# Side-chain replacements in a minibinder for a DUF3846 protein

The starting design is a 94-residue minibinder that lays its first two helices against a DUF3846 domain-containing protein from Pseudoduganella. All structures and outcomes here are computed, not measured.

Target sequence: MNQPLPDERILTALRIEVDPIPEDARGTRFTMVDENGESLTAPVSLRAGELENLHDVLGKIATHASPAAGALPFGMPDEPRVILGFDDYVSPNFLLYCTFALPSGDGGYLPVTARALVPDAALARLVEALGQVRDAGQGMADWTVAG

Starting design: MDEFIKNIKEKAKNMGNPRRFIQILRFIVRVFKRQLNNSEFKELLEEFIEIVKEVLKKKKDDGDDDDPDGDDDPDVKDLRDFLRYLKKLLKKAQ

Predicted starting complex, target first:
Amino acid sequence: MNQPLPDERILTALRIEVDPIPEDARGTRFTMVDENGESLTAPVSLRAGELENLHDVLGKIATHASPAAGALPFGMPDEPRVILGFDDYVSPNFLLYCTFALPSGDGGYLPVTARALVPDAALARLVEALGQVRDAGQGMADWTVAG
Amino acid sequence: MDEFIKNIKEKAKNMGNPRRFIQILRFIVRVFKRQLNNSEFKELLEEFIEIVKEVLKKKKDDGDDDDPDGDDDPDVKDLRDFLRYLKKLLKKAQ
């Protein structure tokens, strides 16, 4: 058998910057930072209600009101895709992942994924940061897994 | 940590996919190597070693029809390789 698959990147930080609501779609930039300090930014458009839904879904997971399962895709068909989701839940920690599917320049997509083992308190900080952006109608949720 | 280890033990009891289980634990080890102090990390490794040993023991006990050379089972090989990896990390943490 060949060697084991390469280890996946460790997500150490996530930044979600949300513009004021424009006429048709809310411009948003997701930035993920891995364990080597490398970052990637994916600009996407959020549809009405998507920020609020992200906050609601994460909030229910963070309070254990819903299982940590599923994924939330973002992006219009001709934009980069951002997927924020849960791999698994091993209480009191969540396995969260972030995938950017970026255009490769030859018609395909190049997915980049980072994952985090997220303690309950860390997920709560992300939920609080997203709540502040939701309440303000714009802004930046700037979150580190370690705090 | 005690609750976390308890919950991992429960996942190990109902493990249908040893490769996914190993993948999850390997990821957790990599994360905690960066976050825990040396004493806490050693404790994690010791707990994971014991969990993997129990999983291996259970697979051998359940394999009555298996070839006497159970090392050919890909799941057993993967678990043994992971156990070796954990033991190597524990030795380095001394």

Helix 1 lies along target residues Asp88 to Asn93. Helix 2 covers a hydrophobic patch formed by the target's Ile10, Leu95, Ala116 and Leu117, and reaches the acidic loop residues Asp7, Glu8 and Glu35. Replacements are always in the binder, and each candidate is made from, and compared with, the current lead, the best design so far.

## 1. Arg20→Tyr/Phe27→Tyr

In helix 2, Arg20 grazes target Asp87, while Phe27 nestles among Ile10, Leu95, Arg115 and Ala116. Should both become tyrosine, the target is predicted to be held far more weakly, and the pair is dropped. No reliable binding mode emerges. Burying a hydroxyl at position 27 may be costly, although either replacement could be responsible.

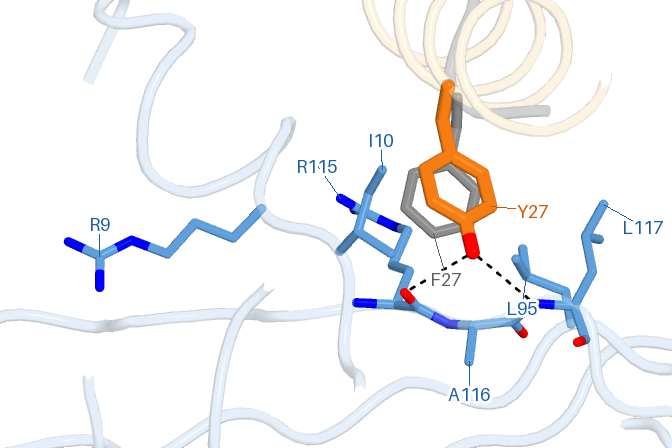
Phe27→Tyr near target Ile10, Leu95, Arg115 and Ala116, with the old side chain gray, the new one orange and target residues blue. Here and below, any dashes link polar atoms that lie close in one sampled model; only those that persist from model to model count as bonds in the text.

## 2. Phe4→Gln

Phe4, in helix 1, rests against target Val90, Pro92 and Asn93. The glutamine variant seems, in the prediction, to bind less strongly than the current lead, and is set aside. Its placement is uncertain; a flexible amide probably covers valine and proline less well than a flat hydrophobic ring.

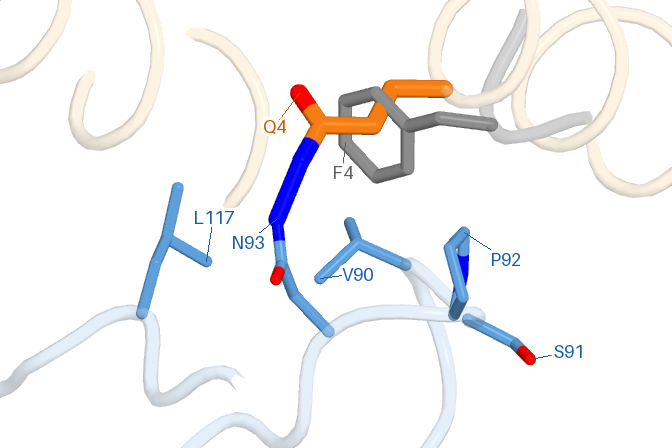
Phe4→Gln beside target Val90, Pro92 and Asn93.

## 3. Val31→Glu

Val31, in helix 2, touches target Ile10 and Leu117. I read glutamate here as a large loss for predicted binding, so valine stays. The complex cannot be modelled with confidence, plausibly because a carboxylate must shed water to sit between hydrocarbon side chains that offer nothing in return.

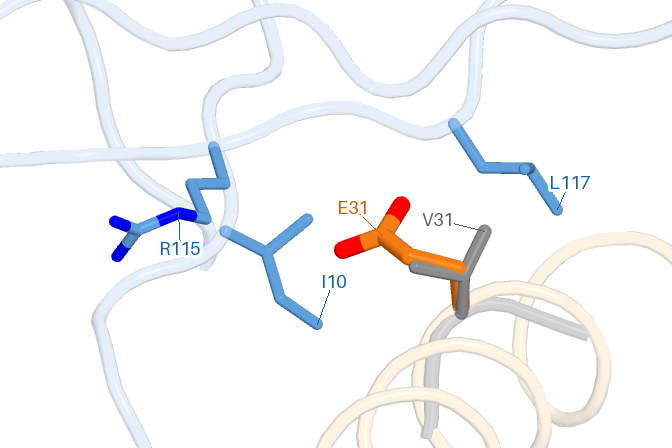
Val31→Glu, overlaid on the earlier design's pose, near target Ile10 and Leu117.

## 4. Arg20→Trp/Ile24→Tyr/Arg34→Asn

Along helix 2, Arg20 brushes target Asp87, Ile24 meets Leu95, and Arg34 lies against Glu35, hydrogen-bonding to its backbone. The computed consequence for complex formation is a loss, and the lead stands. Trp20 only skims Leu5 and Asp88, Tyr24 reaches Val90 as well as Leu95, and Asn34 makes no lasting contact. Losing the arginines near acidic residues may outweigh the tyrosine's added coverage.

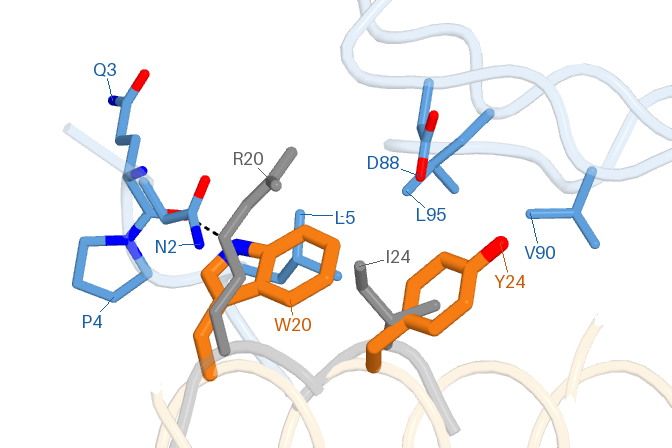
Ile24→Tyr and Arg20→Trp near target Leu5, Asp88, Val90 and Leu95.

## 5. Ile8→Val/Ile28→Met

Ile8, in helix 1, leans on target Val90; Ile28, in helix 2, has no consistent partner. With both replaced, the target is expected to be held about equally tightly, and the lead is unchanged. The shorter Val8 nearly loses Val90, while Met28 reaches Val90 and Leu117, so the two effects may cancel.

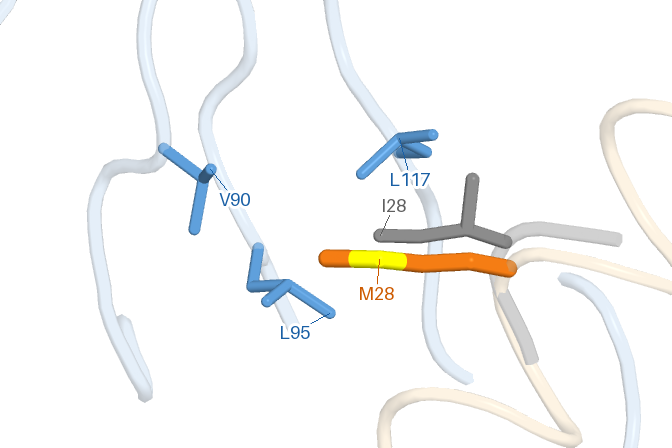
Ile28→Met beside target Val90, Leu95 and Leu117.

## 6. Asn7→Lys/Gln23→Glu/Arg34→Ala

Asn7, in helix 1, hydrogen-bonds to the backbone of target Ser91. In helix 2, Gln23 has no regular partner and Arg34 engages Glu35. This variant appears to have much weaker predicted binding than the current lead and is discarded. It finds no dependable position on the target. Making helix 2 more negative beside acidic loops is one possible cause, and disturbing the Ser91 bond another.

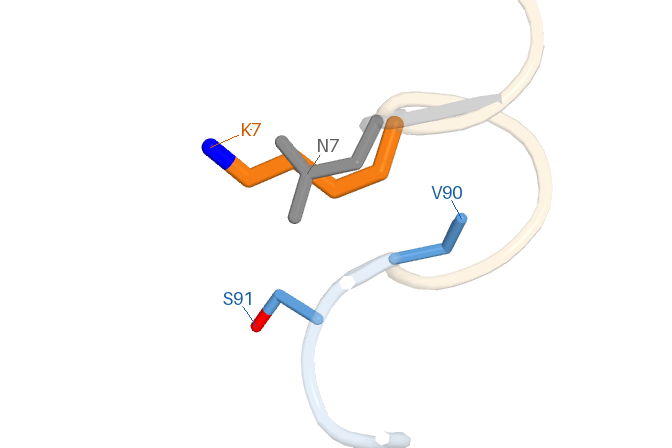
Asn7→Lys beside target Val90 and Ser91.

## 7. Asn7→Ser/Asn17→Asp/Gly63→Leu

Asn7 bonds to the target's Ser91 backbone, whereas Asn17, in a loop, and Gly63, in helix 3, do not engage the target. Taken together, these replacements are a gain for modelled binding, and the candidate becomes the current lead.

Ser7 keeps the hydrogen bond and also fits against Val90 and Ser91. Elsewhere, Phe4 reaches target Leu117 and Gln23 bonds to Glu8. The small serine may let helix 1 settle closer, but Asp17 and Leu63, though still free of the target, could contribute indirectly.

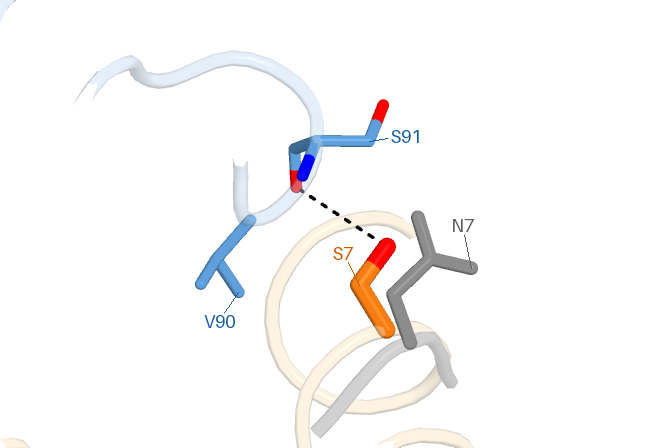
Asn7→Ser beside target Val90 and Ser91.

## 8. Ile8→Met/Ile24→Asn

These isoleucines touch target Val90 and Leu95, respectively. The predicted effect on complex formation is a gain, and both replacements enter the lead. Met8 and Asn24 keep the same partners, and binder Arg30 gains contact with Asp7. Methionine's flexibility may improve the fit, but the contacts do not clearly explain the result or separate the two changes.

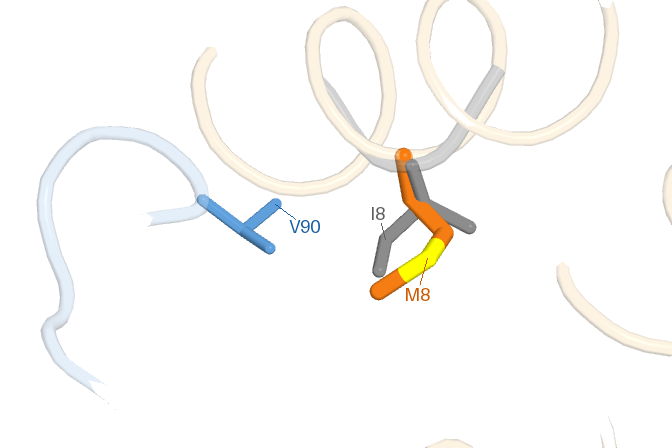
Ile8→Met beside target Val90.

## 9. Phe27→Leu

Phe27 spans target Ile10, Leu95, Arg115 and Ala116. Should leucine take its place, the modelled hold on the target becomes far weaker, so the ring is retained. Leu27 touches only Arg115, and binder Arg30 stops resting against Asp7. Hydrophobicity alone appears insufficient: the site seems to need the ring's breadth.

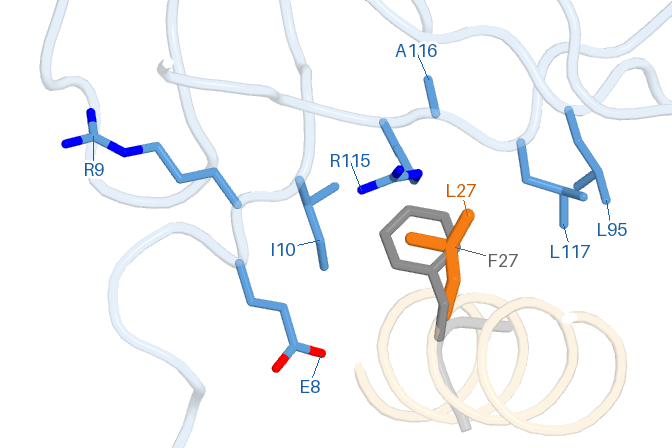
Phe27→Leu among target Ile10, Leu95, Arg115 and Ala116.

## 10. Phe4→His

Phe4 covers target Val90, Pro92 and Asn93. The histidine variant is predicted to bind much less strongly than the current lead and goes no further.

Yet His4 keeps those neighbours and hydrogen-bonds to Asn93 and the Val90 backbone, its main chain bonds to that of Ser91, and binder Ile28 reaches Val90. The contacts alone do not explain the loss. Perhaps the new bonds fail to repay the cost of removing water from a polar ring.

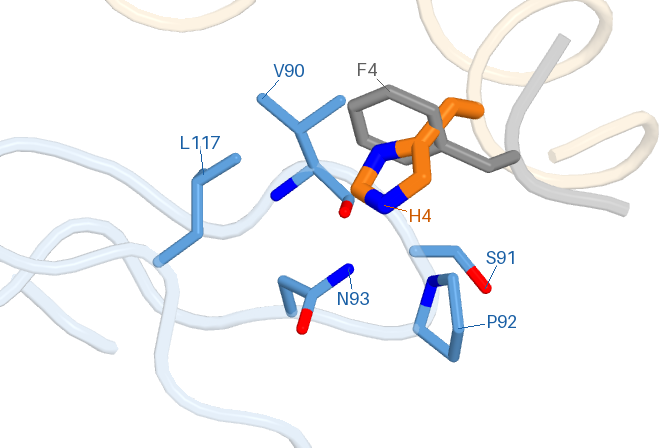
Phe4→His beside target Val90, Ser91, Pro92 and Asn93.

## 11. Asp69→Asn

Asp69 lies in a binder loop, clear of the target. I see its replacement as essentially neutral for predicted binding, and it is not carried forward. Asn69 also stays clear, which probably explains the indifference. A hydrogen bond appears between binder Asn24 and target Arg115, without evident benefit.

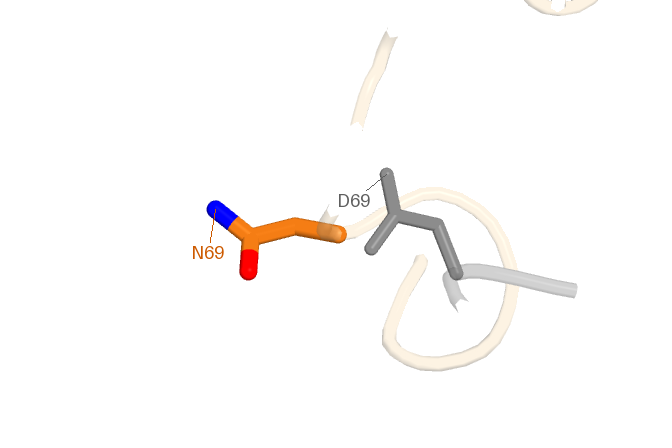
Asp69→Asn, with no target residue close enough to be drawn.

## 12. Lys11→Gln/Asn24→Trp/Phe27→Asn

Lys11, in helix 1, forms a salt bridge with target Asp88, bonds to the Tyr89 backbone and touches Val90. Asn24 meets Leu95, and Phe27 fills the hydrophobic patch. The computed result is a large loss for complex formation, and the lead is kept. No trustworthy arrangement is found. Removing the Phe27 ring could suffice, judging by the leucine variant, though the lost charge and bulky tryptophan may add to it.

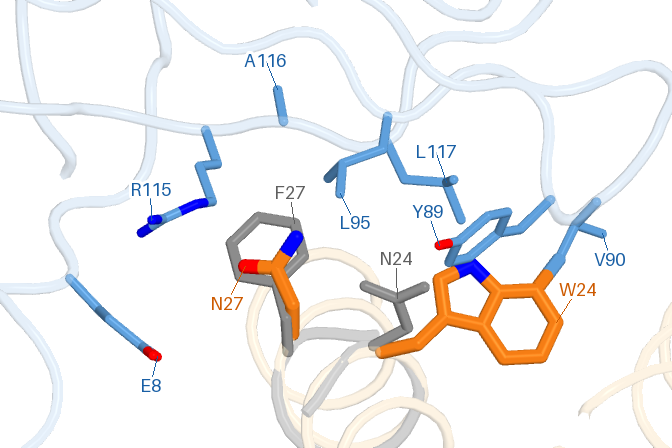
Phe27→Asn and Asn24→Trp near target Val90, Leu95, Arg115 and Ala116.

## 13. Phe4→Trp

Phe4 again starts against target Val90, Pro92 and Asn93. If tryptophan is adopted, the target is expected to be held far more weakly, so phenylalanine remains. The binder's position becomes uncertain. The double ring is probably too large, suggesting that this site selects for shape as well as nonpolar character.

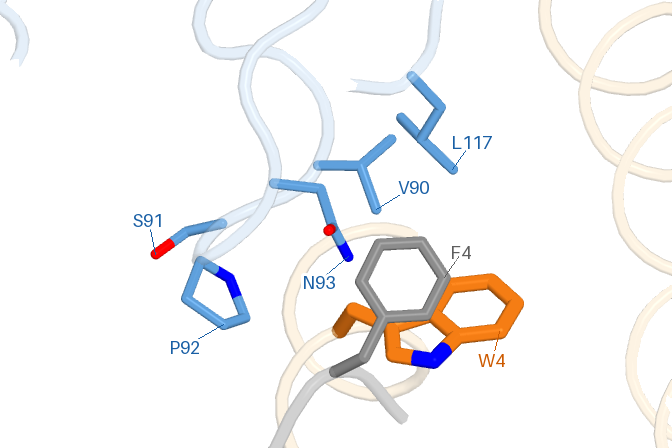
Phe4→Trp beside target Val90, Pro92 and Asn93.

## 14. Ser7→Glu/Phe27→His/Arg30→His

Ser7 sits against target Val90 and Ser91, and Phe27 occupies the hydrophobic patch. Arg30, in helix 2, touches Asp7 and Ile10, bonds to the Glu8 backbone and forms a salt bridge with Glu35. Predicted binding seems far weaker than for the current lead, and the candidate is rejected. No convincing complex forms in the model. Crowding at position 7, polarity at 27 and lost charge at 30 are all plausible causes.

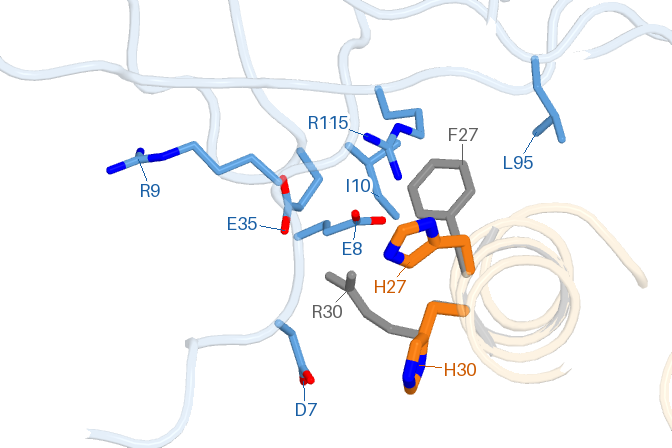
Phe27→His and Arg30→His, overlaid on the earlier design's pose, near target Asp7, Ile10, Glu35 and Leu95.

## 15. Gln23→Arg

Gln23, in helix 2, has no persistent target contact in the current lead. To my reading, arginine is a gain for predicted binding, and this candidate becomes the lead. Arg23 lies along target Glu8 and forms a salt bridge with it. That attraction apparently outweighs the nearby positive charge of target Arg115.

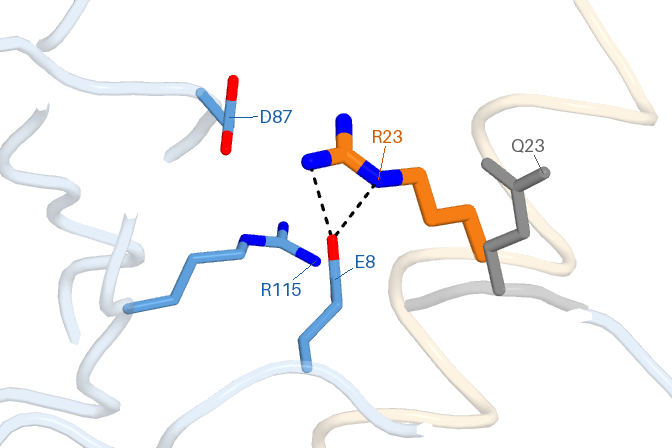
Gln23→Arg near target Glu8, Asp87 and Arg115.

## 16. Met1→Leu/Arg34→Lys/Pro68→Gly

Met1 and Pro68 are loop residues that do not engage the target, while Arg34 rests against Glu35. The modelled consequence is a large loss for binding, and none is kept.

Leu1 and Gly68 remain uninvolved, but Lys34 touches Ile10 instead of Glu35. Binder Arg23 stops lying along Glu8 and gains a salt bridge to Asp87. Lysine may be a poor substitute for arginine despite its charge, although the loop replacements cannot be excluded.

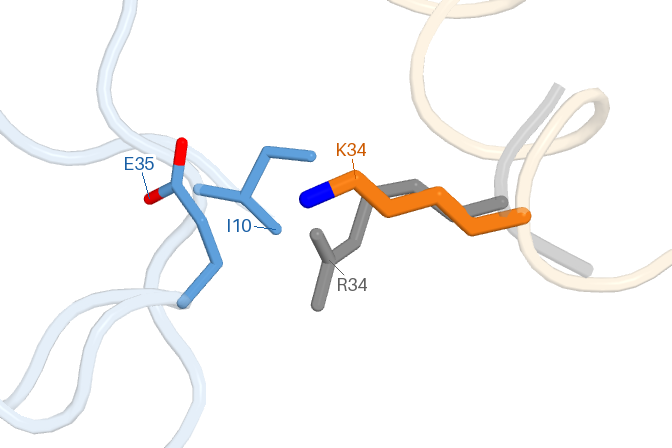
Arg34→Lys near target Ile10 and Glu35.

## 17. Asn24→Arg

Asn24 touches target Leu95 and now hydrogen-bonds to Arg115. Should arginine replace it, the predicted grip is far weaker, so asparagine stays.

Arg24 retains Leu95 and gains a salt bridge to Asp88, and binder Arg23 reaches Leu5. However, the bond to Arg115 disappears, as does that from binder Arg20 to the Asp87 backbone. A long cation near Arg115 and the binder's own arginines may disrupt more than its salt bridge repays.

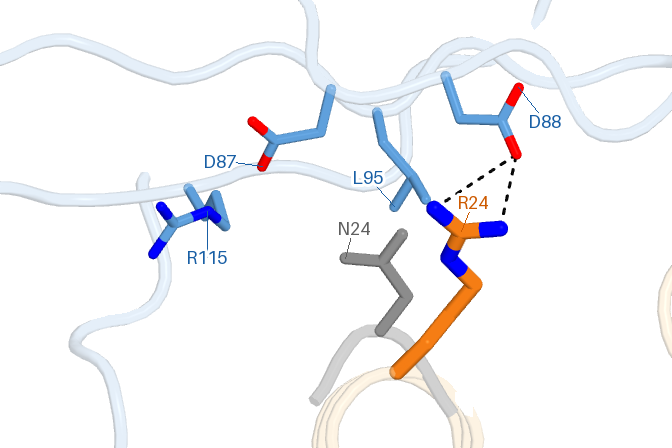
Asn24→Arg near target Asp87, Asp88, Leu95 and Arg115.

## 18. Glu3→Asp/Phe4→Leu

In helix 1, Glu3 hydrogen-bonds to target Ser91 and lies against Ser91 and Pro92, while Phe4 covers Val90, Pro92 and Asn93. This variant appears, by prediction, to bind less strongly than the current lead and is not adopted.

Asp3 only grazes its partners, Leu4 is left with a main-chain bond to Ser91, and binder Lys11 no longer rests against Asp88. Both smaller side chains probably fall short of the surface.

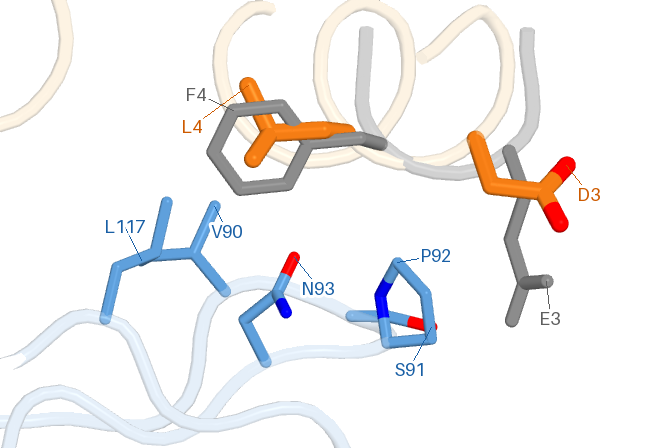
Phe4→Leu and Glu3→Asp near target Val90, Ser91, Pro92 and Asn93.

## The final design

The best design overall is candidate 15, carrying Asn7→Ser/Ile8→Met/Asn17→Asp/Gln23→Arg/Ile24→Asn/Gly63→Leu. Its interface is modelled with confidence, and its predicted binding is far better than that of the starting design.

Final design: MDEFIKSMKEKAKNMGDPRRFIRNLRFIVRVFKRQLNNSEFKELLEEFIEIVKEVLKKKKDDLDDDDPDGDDDPDVKDLRDFLRYLKKLLKKAQ

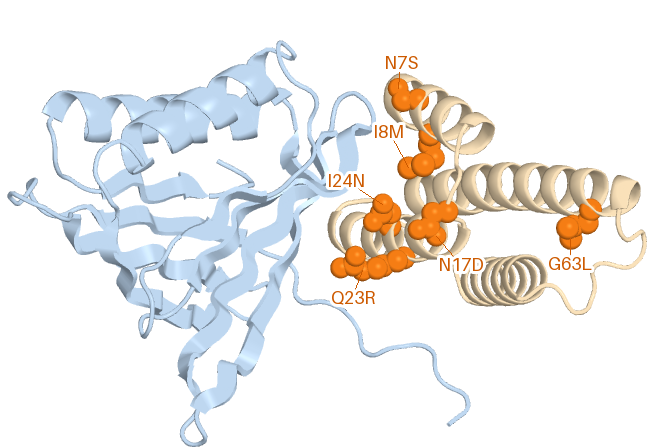
The whole final complex, with the target pale blue, the binder pale orange and side chains that differ from the start as orange spheres.

## What the target asks of a binder

The predictions favour a close-fitting hydrophobic centre: phenylalanine at binder position 4, over target Val90 and Pro92; phenylalanine at 27, between Ile10, Leu95, Arg115 and Ala116; and valine at 31, against Ile10 and Leu117. Met8, Ile28 and Phe32 extend this nonpolar surface. Compact polar residues suit positions 7 and 24, although serine and asparagine each arrived with other replacements.

Around that centre, the predictions favour long basic side chains facing the target's acids: Arg23 for Glu8, Lys11 for Asp88, Arg20 near Asp87, and Arg30 and Arg34 for Glu35. Only the benefit of Arg23 is shown in isolation.

They disfavour smaller, larger or more polar substitutes for either phenylalanine, a carboxylate at 31 and arginine at 24. An added hydrogen bond or salt bridge does not ensure better predicted binding, especially when it comes at the expense of a residue that already fits.